# An antibody interface on holo-[acyl-carrier-protein] synthase

The surface this antibody covers on holo-[acyl-carrier-protein] synthase from Veillonellaceae is mostly helical, with contributions from loops and a strand. It combines hydrophobic side chains with several positively charged ones. The binder is an Fv, a pair of heavy and light variable domains.

The target sequence is: MRCGIDIVQISRIEDMSMNHEKSLSRFFTEREIMYCRQRVRGQYASLAGIFAAKEAFFKALGTGFRKGKWTEVEIDHTDMGAPFFVFYGYYNQTAMALSGYMPALSISHDGDYAVAQVVWEIS

The starting design is: VH: QITLKESGPTLVKPTQTLTLTCTFSGFSLSTYGISVSWIRQPPGKALEWLASIFWDDEKYNNPSLKSRLTVTKDTSKNQVVLTMTNMDPVDTATYYCARGDDHGFLEGALEVWGQGTLVTVSS VL: DIQMTQSPSSLSTSVGDRVTITCRASQGIEDRVAWYQQKPGKAPKLLIYAAFFLQSGVASRFSGSGSGTDFTFTISSLQPEDVATYFCQQAYSDSWTFGQGTKLEIK

The two are predicted to dock like this:
Amino acid sequence: MRCGIDIVQISRIEDMSMNHEKSLSRFFTEREIMYCRQRVRGQYASLAGIFAAKEAFFKALGTGFRKGKWTEVEIDHTDMGAPFFVFYGYYNQTAMALSGYMPALSISHDGDYAVAQVVWEIS
Amino acid sequence: QITLKESGPTLVKPTQTLTLTCTFSGFSLSTYGISVSWIRQPPGKALEWLASIFWDDEKYNNPSLKSRLTVTKDTSKNQVVLTMTNMDPVDTATYYCARGDDHGFLEGALEVWGQGTLVTVSS
Amino acid sequence: DIQMTQSPSSLSTSVGDRVTITCRASQGIEDRVAWYQQKPGKAPKLLIYAAFFLQSGVASRFSGSGSGTDFTFTISSLQPEDVATYFCQQAYSDSWTFGQGTKLEIK
């Protein structure tokens, strides 16, 4: 069993989105950006939560982010709004090599902070 | 308060081995994402990255100097040690150690630097 | 190795002027650029990371921008204490490299 947790300041994500929009595509897929922007309130909290989810995943993986691309770790949502991971490329291979189970993910925010927690059964 | 300080000989003869110690406080190199790097600067010239050691004991050496460099850590003493073999007068430089953090957006940026120590290589 | 080429090599301008320094990478490095200020006899100080984020405690007159291969560092209104050499650094590859530096002076 592995876990990871990360806390992200929403105002930093807001600053990037407003003032350095080209850098959003390094960290977020187009689907993630579209999902967050359709949320009139909380779009930056949603982006910060997605960023925190990716950081929490890298912590649970144990290596951090030093290879691949951030967009190879995508957060999608069920019809009920529950977040889950979709992996591509290097991080898909790395995750599958570590476990046959998908990491479980929870995201929350309050004030200027978003938090994400990953719990991952290792097979 | 995070601090780093370089110590070791200030004068070395050609062909000798240089050993420098970076002693730091205010953080632990066992903390996820943290690294310590060595950088040198010949008088009046550009900065040159030498080596890095990470919390998980992963190490990177500048390829142009790889066979000459060894970096190790003693987490219990808050120390990182650089060994550089076969010193030559062209290696005369100020040697710095610096803390990095791979969390979030900092990815390889050197957040806090020591004051540096001048090492002169001459007969 | 990824080469980082700074322009100009040196710059002399007046207090209150806008200062622009550029850094070009020999290949795409996304936004993985840091900018440092180094005063004579002192260690470098981190000013900007990820091409545009301001380090804690750094004055708001400093800013950065760019992605891919072309990066810009700006001082919106030059102050006397900004006399220094400025360096860019790529952190994209496993072998980090610095630009050659830009020496900034006041007329």

Every structure and every shift in binding here comes from computation, not experiment. Numbering runs sequentially along each chain. Binder residues are marked heavy or light, and the rest belong to the target. Each trial is compared with the baseline, the best design so far.

## Heavy-chain loops and their light-chain neighbors

Heavy Tyr60, in CDR-H2, only grazes Arg66. Does heavy Tyr60Gln reduce affinity for the target? No, predicted affinity stays about the same, and the baseline stands. The glutamine makes no lasting target contact, suggesting that this position contributes little.

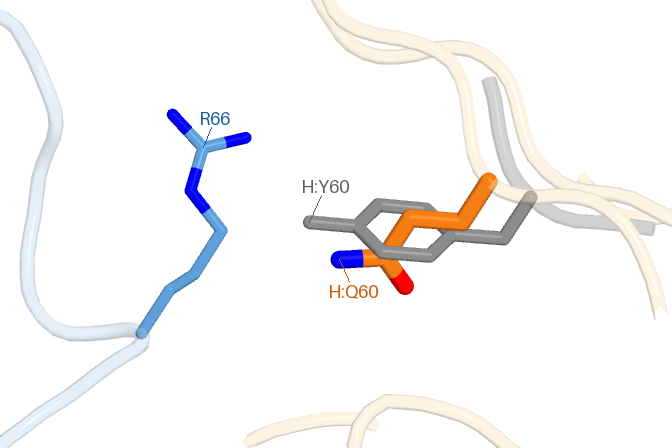
Heavy Tyr60Gln beside Arg66, with the old side chain gray, the new one orange and the target blue. Here and below, any dashes link polar atoms that lie close in one sampled model; the text follows the consensus of the predictions, so the two can differ.

Heavy Tyr32 hydrogen-bonds to the backbone of Phe58 and rests against Lys59 and Gly64, while light Phe53 lies against Arg12. If we make heavy Tyr32Glu/light Phe53Asp, do we lose affinity? Yes, predicted affinity falls, and the variant has no reliable placement. Acids may be poor replacements for these rings despite the positive charges nearby, though either substitution could be responsible.

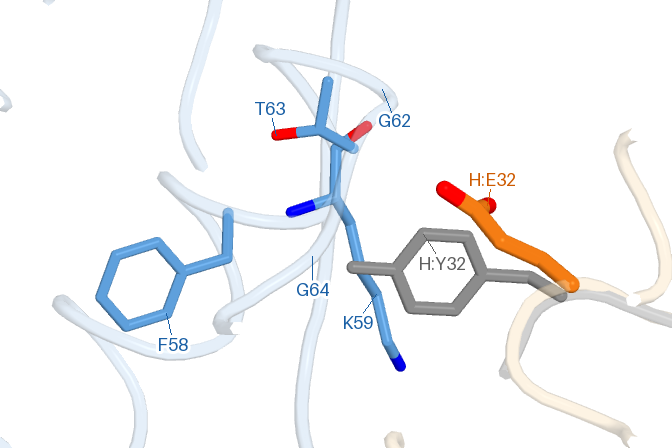
Heavy Tyr32Glu overlaid on the earlier design's pose, near Phe58, Lys59 and Gly64.

Heavy Gly104 hydrogen-bonds through its backbone to Glu55, and light Glu30 touches Arg26. Would you agree that heavy Gly104Gln/light Glu30Arg makes a better binder? The prediction disagrees: it binds worse, with an uncertain pose. Glutamine may crowd the glycine's site, or the new arginine may repel Arg26.

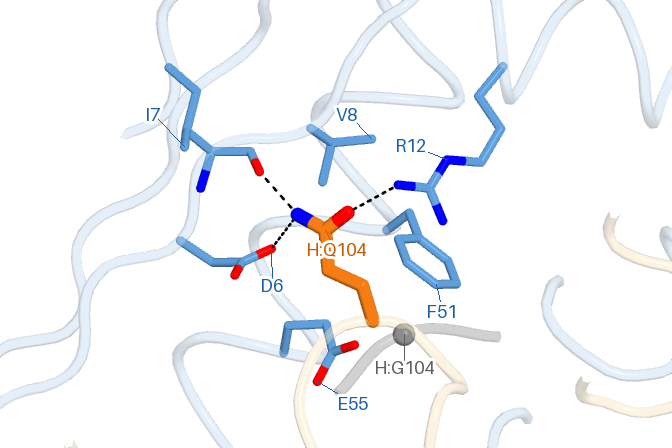
Heavy Gly104Gln with target residues including Asp6, Phe51 and Glu55.

Heavy Asp56 forms a salt bridge with Arg66. Light Asp31 forms one with Arg26, lies against it and hydrogen-bonds to Ser23. Could heavy Asp56Glu/light Asp31Glu weaken the interaction? Yes, it is predicted to, and no dependable pose emerges. Both charges are preserved, so side-chain length probably matters at one site or both.

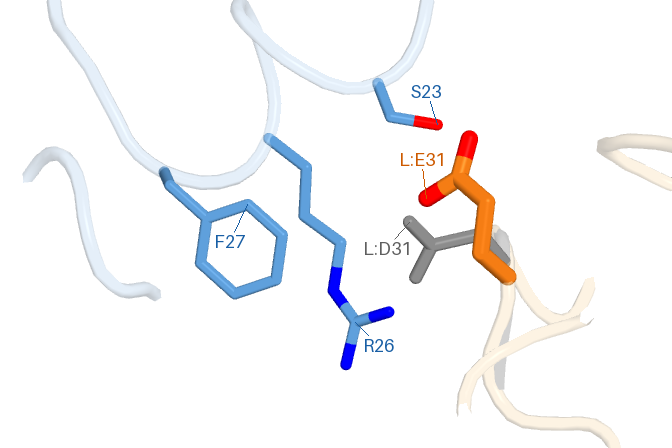
Light Asp31Glu beside Ser23, Arg26 and Phe27.

Heavy Phe54 leans on Arg66, and light Arg32 touches Arg26 despite their like charges. Consider heavy Phe54Asp/light Arg32Val: does binding drop? Yes, computed binding drops, and the pose is unclear. Both substitutions look favorable by charge alone, so lost packing may outweigh any electrostatic benefit.

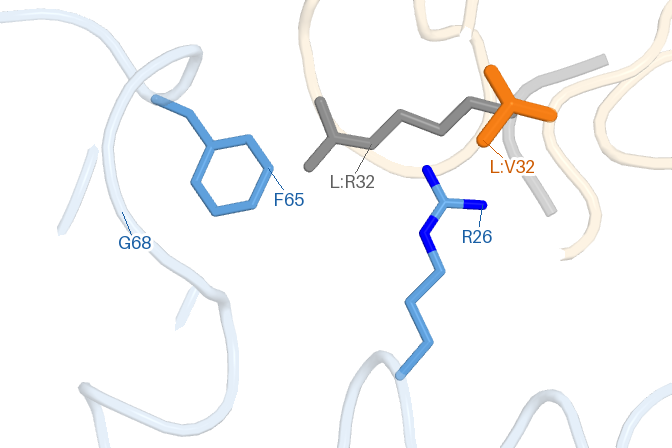
Light Arg32Val with Arg26, Phe65 and Gly68.

## Light-chain loops L3 and L2

Light Ala91, in CDR-L3, has no regular contact with the target. Does light Ala91Leu leave binding intact? Yes, and it improves predicted binding, so this variant becomes the baseline. The leucine makes no lasting target contact either, but heavy His103 gains a hydrogen bond to Asp6. The larger side chain may act indirectly by helping to position CDR-H3.

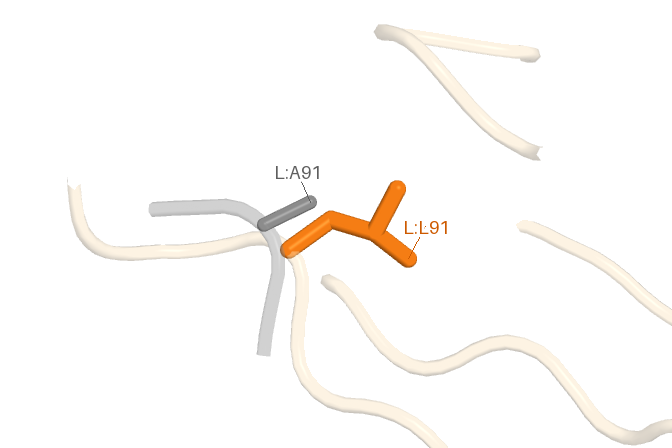
Light Ala91Leu, with no target residue close enough to draw.

Light Phe52, in CDR-L2, nestles against Met16, His20 and Ser23. Does light Phe52Leu reduce affinity? Yes, predicted affinity falls sharply, and the binder cannot be placed with confidence. Leucine is also hydrophobic, which suggests that the ring's size and flat shape matter.

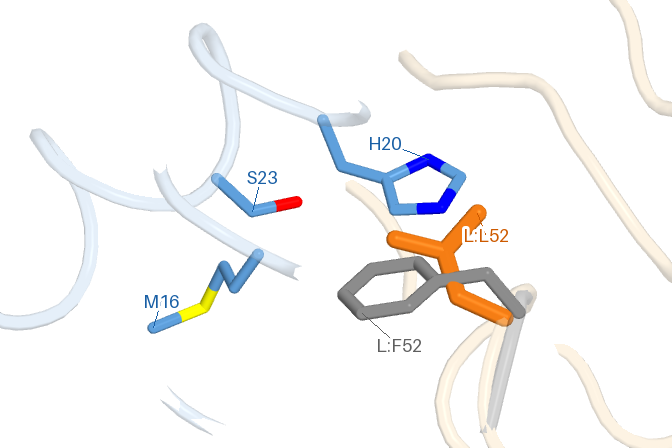
Light Phe52Leu overlaid on the earlier design's pose, with Met16, His20 and Ser23.

Next door, light Phe53 rests on Arg12. If we make light Phe53Trp, do we lose affinity? No, predicted affinity is roughly kept. Tryptophan still touches Arg12 and also reaches Asp15 and Met16, but the wider contact brings no clear gain, so the baseline retains phenylalanine.

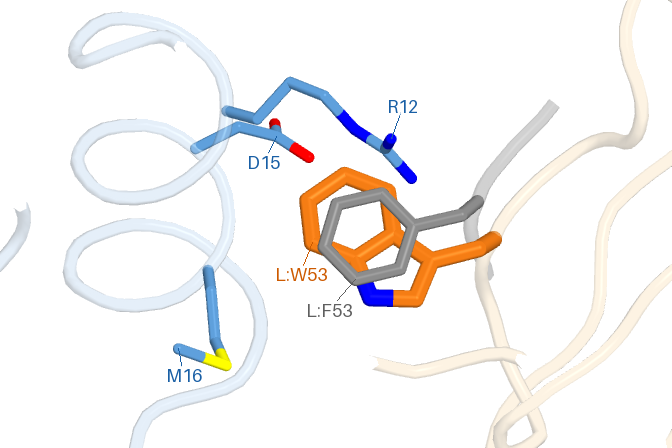
Light Phe53Trp with Arg12, Asp15 and Met16.

## Around the target's Arg26

Heavy Glu107, in CDR-H3, makes a salt bridge with Arg26. Is it fair to claim that heavy Glu107Tyr binds better than the baseline? No, it is predicted to bind far worse, with no trustworthy pose. Tyrosine removes the charge and adds bulk, and either could disrupt this site.

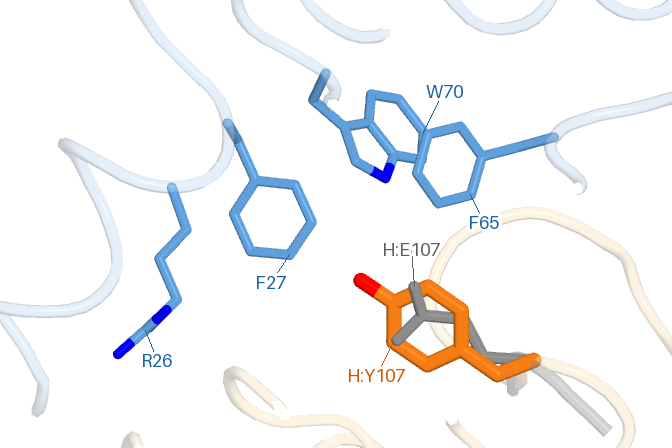
Heavy Glu107Tyr among Arg26, Phe27, Phe65 and Trp70.

Light Asp31 pairs with Arg26 and hydrogen-bonds to Ser23. Could light Asp31Leu weaken the interaction? Yes, it is expected to weaken it greatly, and the pose is uncertain. Leucine has a similar branched shape but can make neither polar contact, which probably explains the loss.

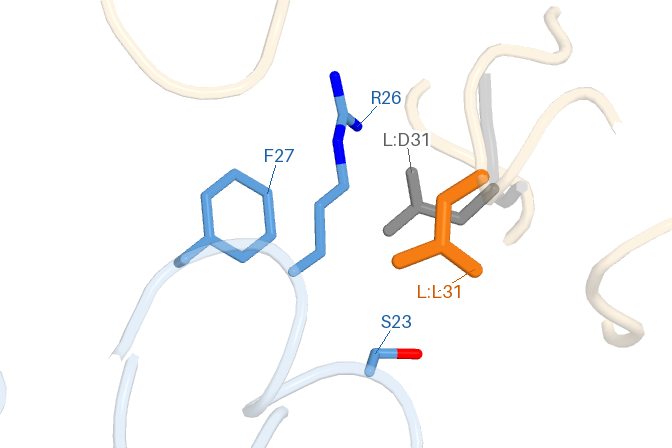
Light Asp31Leu beside Ser23, Arg26 and Phe27.

In this baseline, light Glu30 both lies against Arg26 and forms a salt bridge with it. Take light Glu30Ser: does binding drop? Yes, computed binding drops steeply, leaving no reliable placement. A short, neutral serine probably lacks the reach and charge to hold the arginine from here.

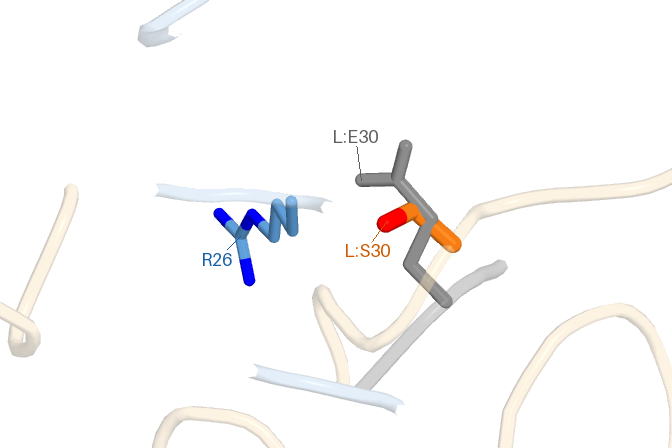
Light Glu30Ser beside Arg26.

Back at light Asp31, the partners are Ser23 and Arg26. Does light Asp31Ser leave binding intact? No, it impairs predicted binding, though less severely than leucine does. Serine hydrogen-bonds to Arg26 but loses the salt bridge and the bond to Ser23, so a small polar group seems to do only part of aspartate's job.

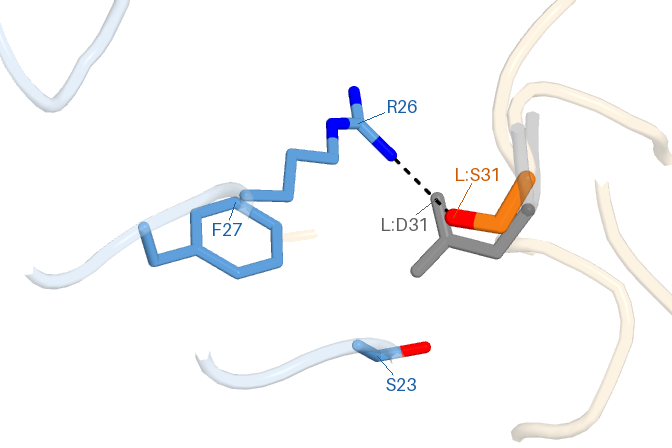
Light Asp31Ser beside Ser23, Arg26 and Phe27.

## CDR-H3 and its surroundings

The backbone of heavy Gly104 hydrogen-bonds to Glu55, and light Tyr49, in the framework, hydrogen-bonds to Arg12. Does heavy Gly104Tyr/light Tyr49Glu reduce affinity? Yes, predicted affinity is much lower, and the pose is unresolved. Both trials replacing this glycine fare badly, consistent with a tight space, but each includes a second substitution that could be to blame.

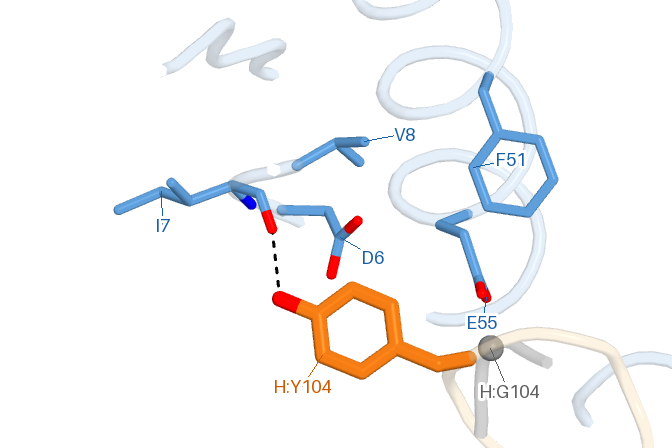
Heavy Gly104Tyr with Asp6, Ile7, Val8, Phe51 and Glu55.

In this baseline, heavy Phe54 only brushes Arg66, while heavy Asp102 forms a salt bridge with it. If we make heavy Phe54Leu/Asp102Asn, do we lose affinity? No, we gain a great deal of predicted affinity, and this variant becomes the baseline. The leucine still only skims Arg66, the asparagine has no lasting target contact, and heavy Trp55 loses its contact with Arg66. These contacts do not explain the gain, and neither substitution can be credited alone.

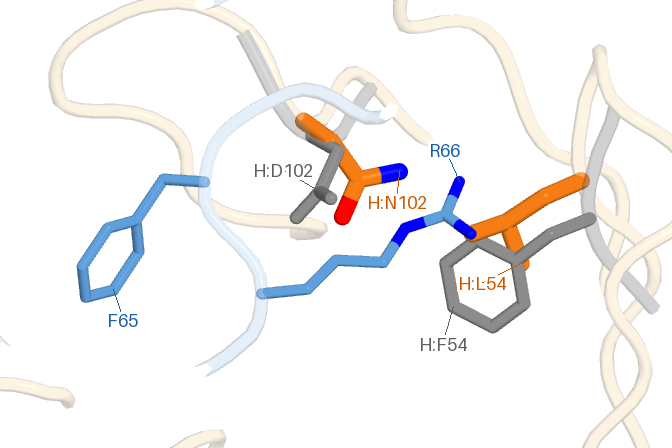
Heavy Phe54Leu/Asp102Asn with Phe65 and Arg66.

## Around the target's Ser23

Light Asp31 still engages Ser23 and Arg26. Would you agree that light Asp31Tyr makes a better binder? The prediction says it binds far worse, with no dependable pose. A bulky, neutral ring probably cannot reproduce the close polar contacts of a short acid.

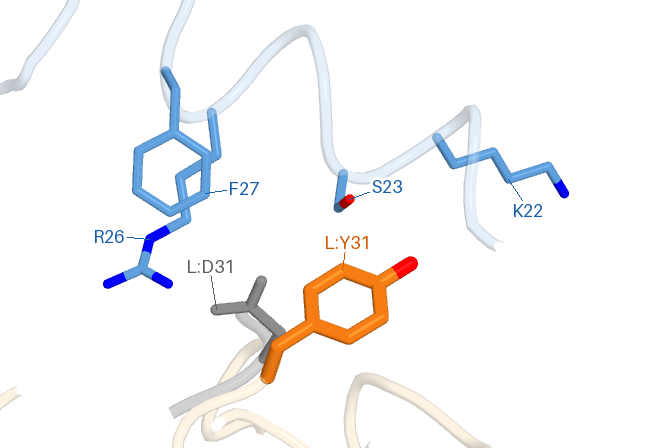
Light Asp31Tyr with Lys22, Ser23, Arg26 and Phe27.

Light Phe52 still sits against Met16, His20 and Ser23. Could light Phe52Leu weaken the interaction in this baseline? Yes, the predicted loss is again large and the placement uncertain. The same result in both backgrounds supports a preference for the aromatic ring.

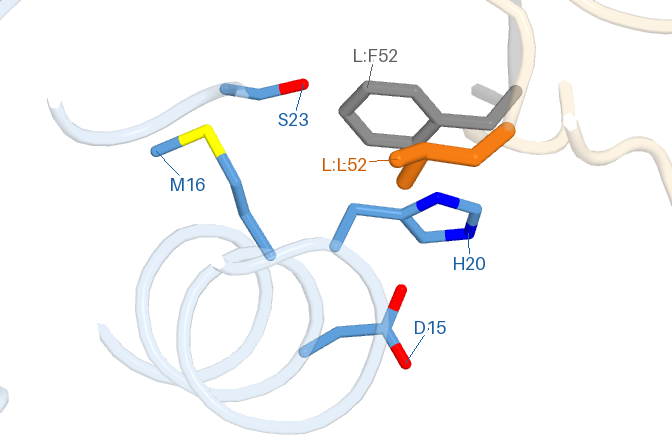
Light Phe52Leu with Asp15, Met16, His20 and Ser23.

## The whole interface

The best design in the series combines light Ala91Leu with heavy Phe54Leu/Asp102Asn. It is predicted to bind far better than the start, and its interface is modeled with confidence.

Its sequence is: VH: QITLKESGPTLVKPTQTLTLTCTFSGFSLSTYGISVSWIRQPPGKALEWLASILWDDEKYNNPSLKSRLTVTKDTSKNQVVLTMTNMDPVDTATYYCARGDNHGFLEGALEVWGQGTLVTVSS VL: DIQMTQSPSSLSTSVGDRVTITCRASQGIEDRVAWYQQKPGKAPKLLIYAAFFLQSGVASRFSGSGSGTDFTFTISSLQPEDVATYFCQQLYSDSWTFGQGTKLEIK

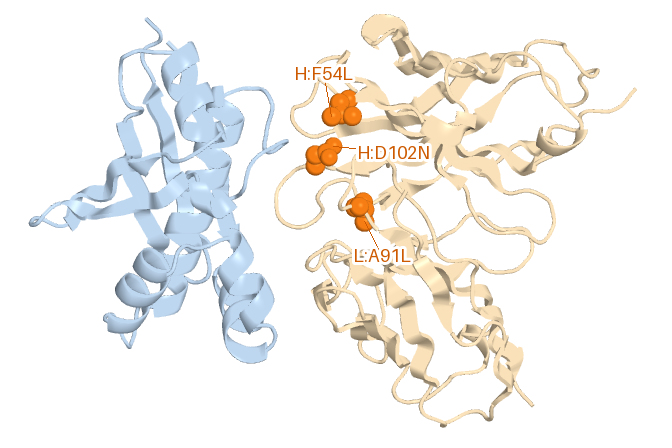
The final complex, with the target pale blue, the binder pale orange and side chains that differ from the start as orange spheres.

What does this target want from a binder? The predictions most clearly favor acids around Arg26, namely light Glu30, light Asp31 and heavy Glu107, along with the ring of light Phe52 against Met16, His20 and Ser23. Light position 53 accepts either phenylalanine or tryptophan.

In the model, heavy Phe105 covers the hydrophobic patch of Ile13, Met16, Phe27 and Phe51, though no trial tests it. Paired substitutions give tentative support for keeping heavy Tyr32 against Phe58, heavy Asp56 at Arg66, heavy Gly104 at Glu55 and light Tyr49 at Arg12. The predictions also favor light Leu91 and the combination of heavy Leu54 and heavy Asn102, despite their minimal target contact.

They argue against neutralizing the acids around Arg26, shrinking light Phe52 to leucine, or assuming that an acid can replace a ring just because a positive charge is nearby.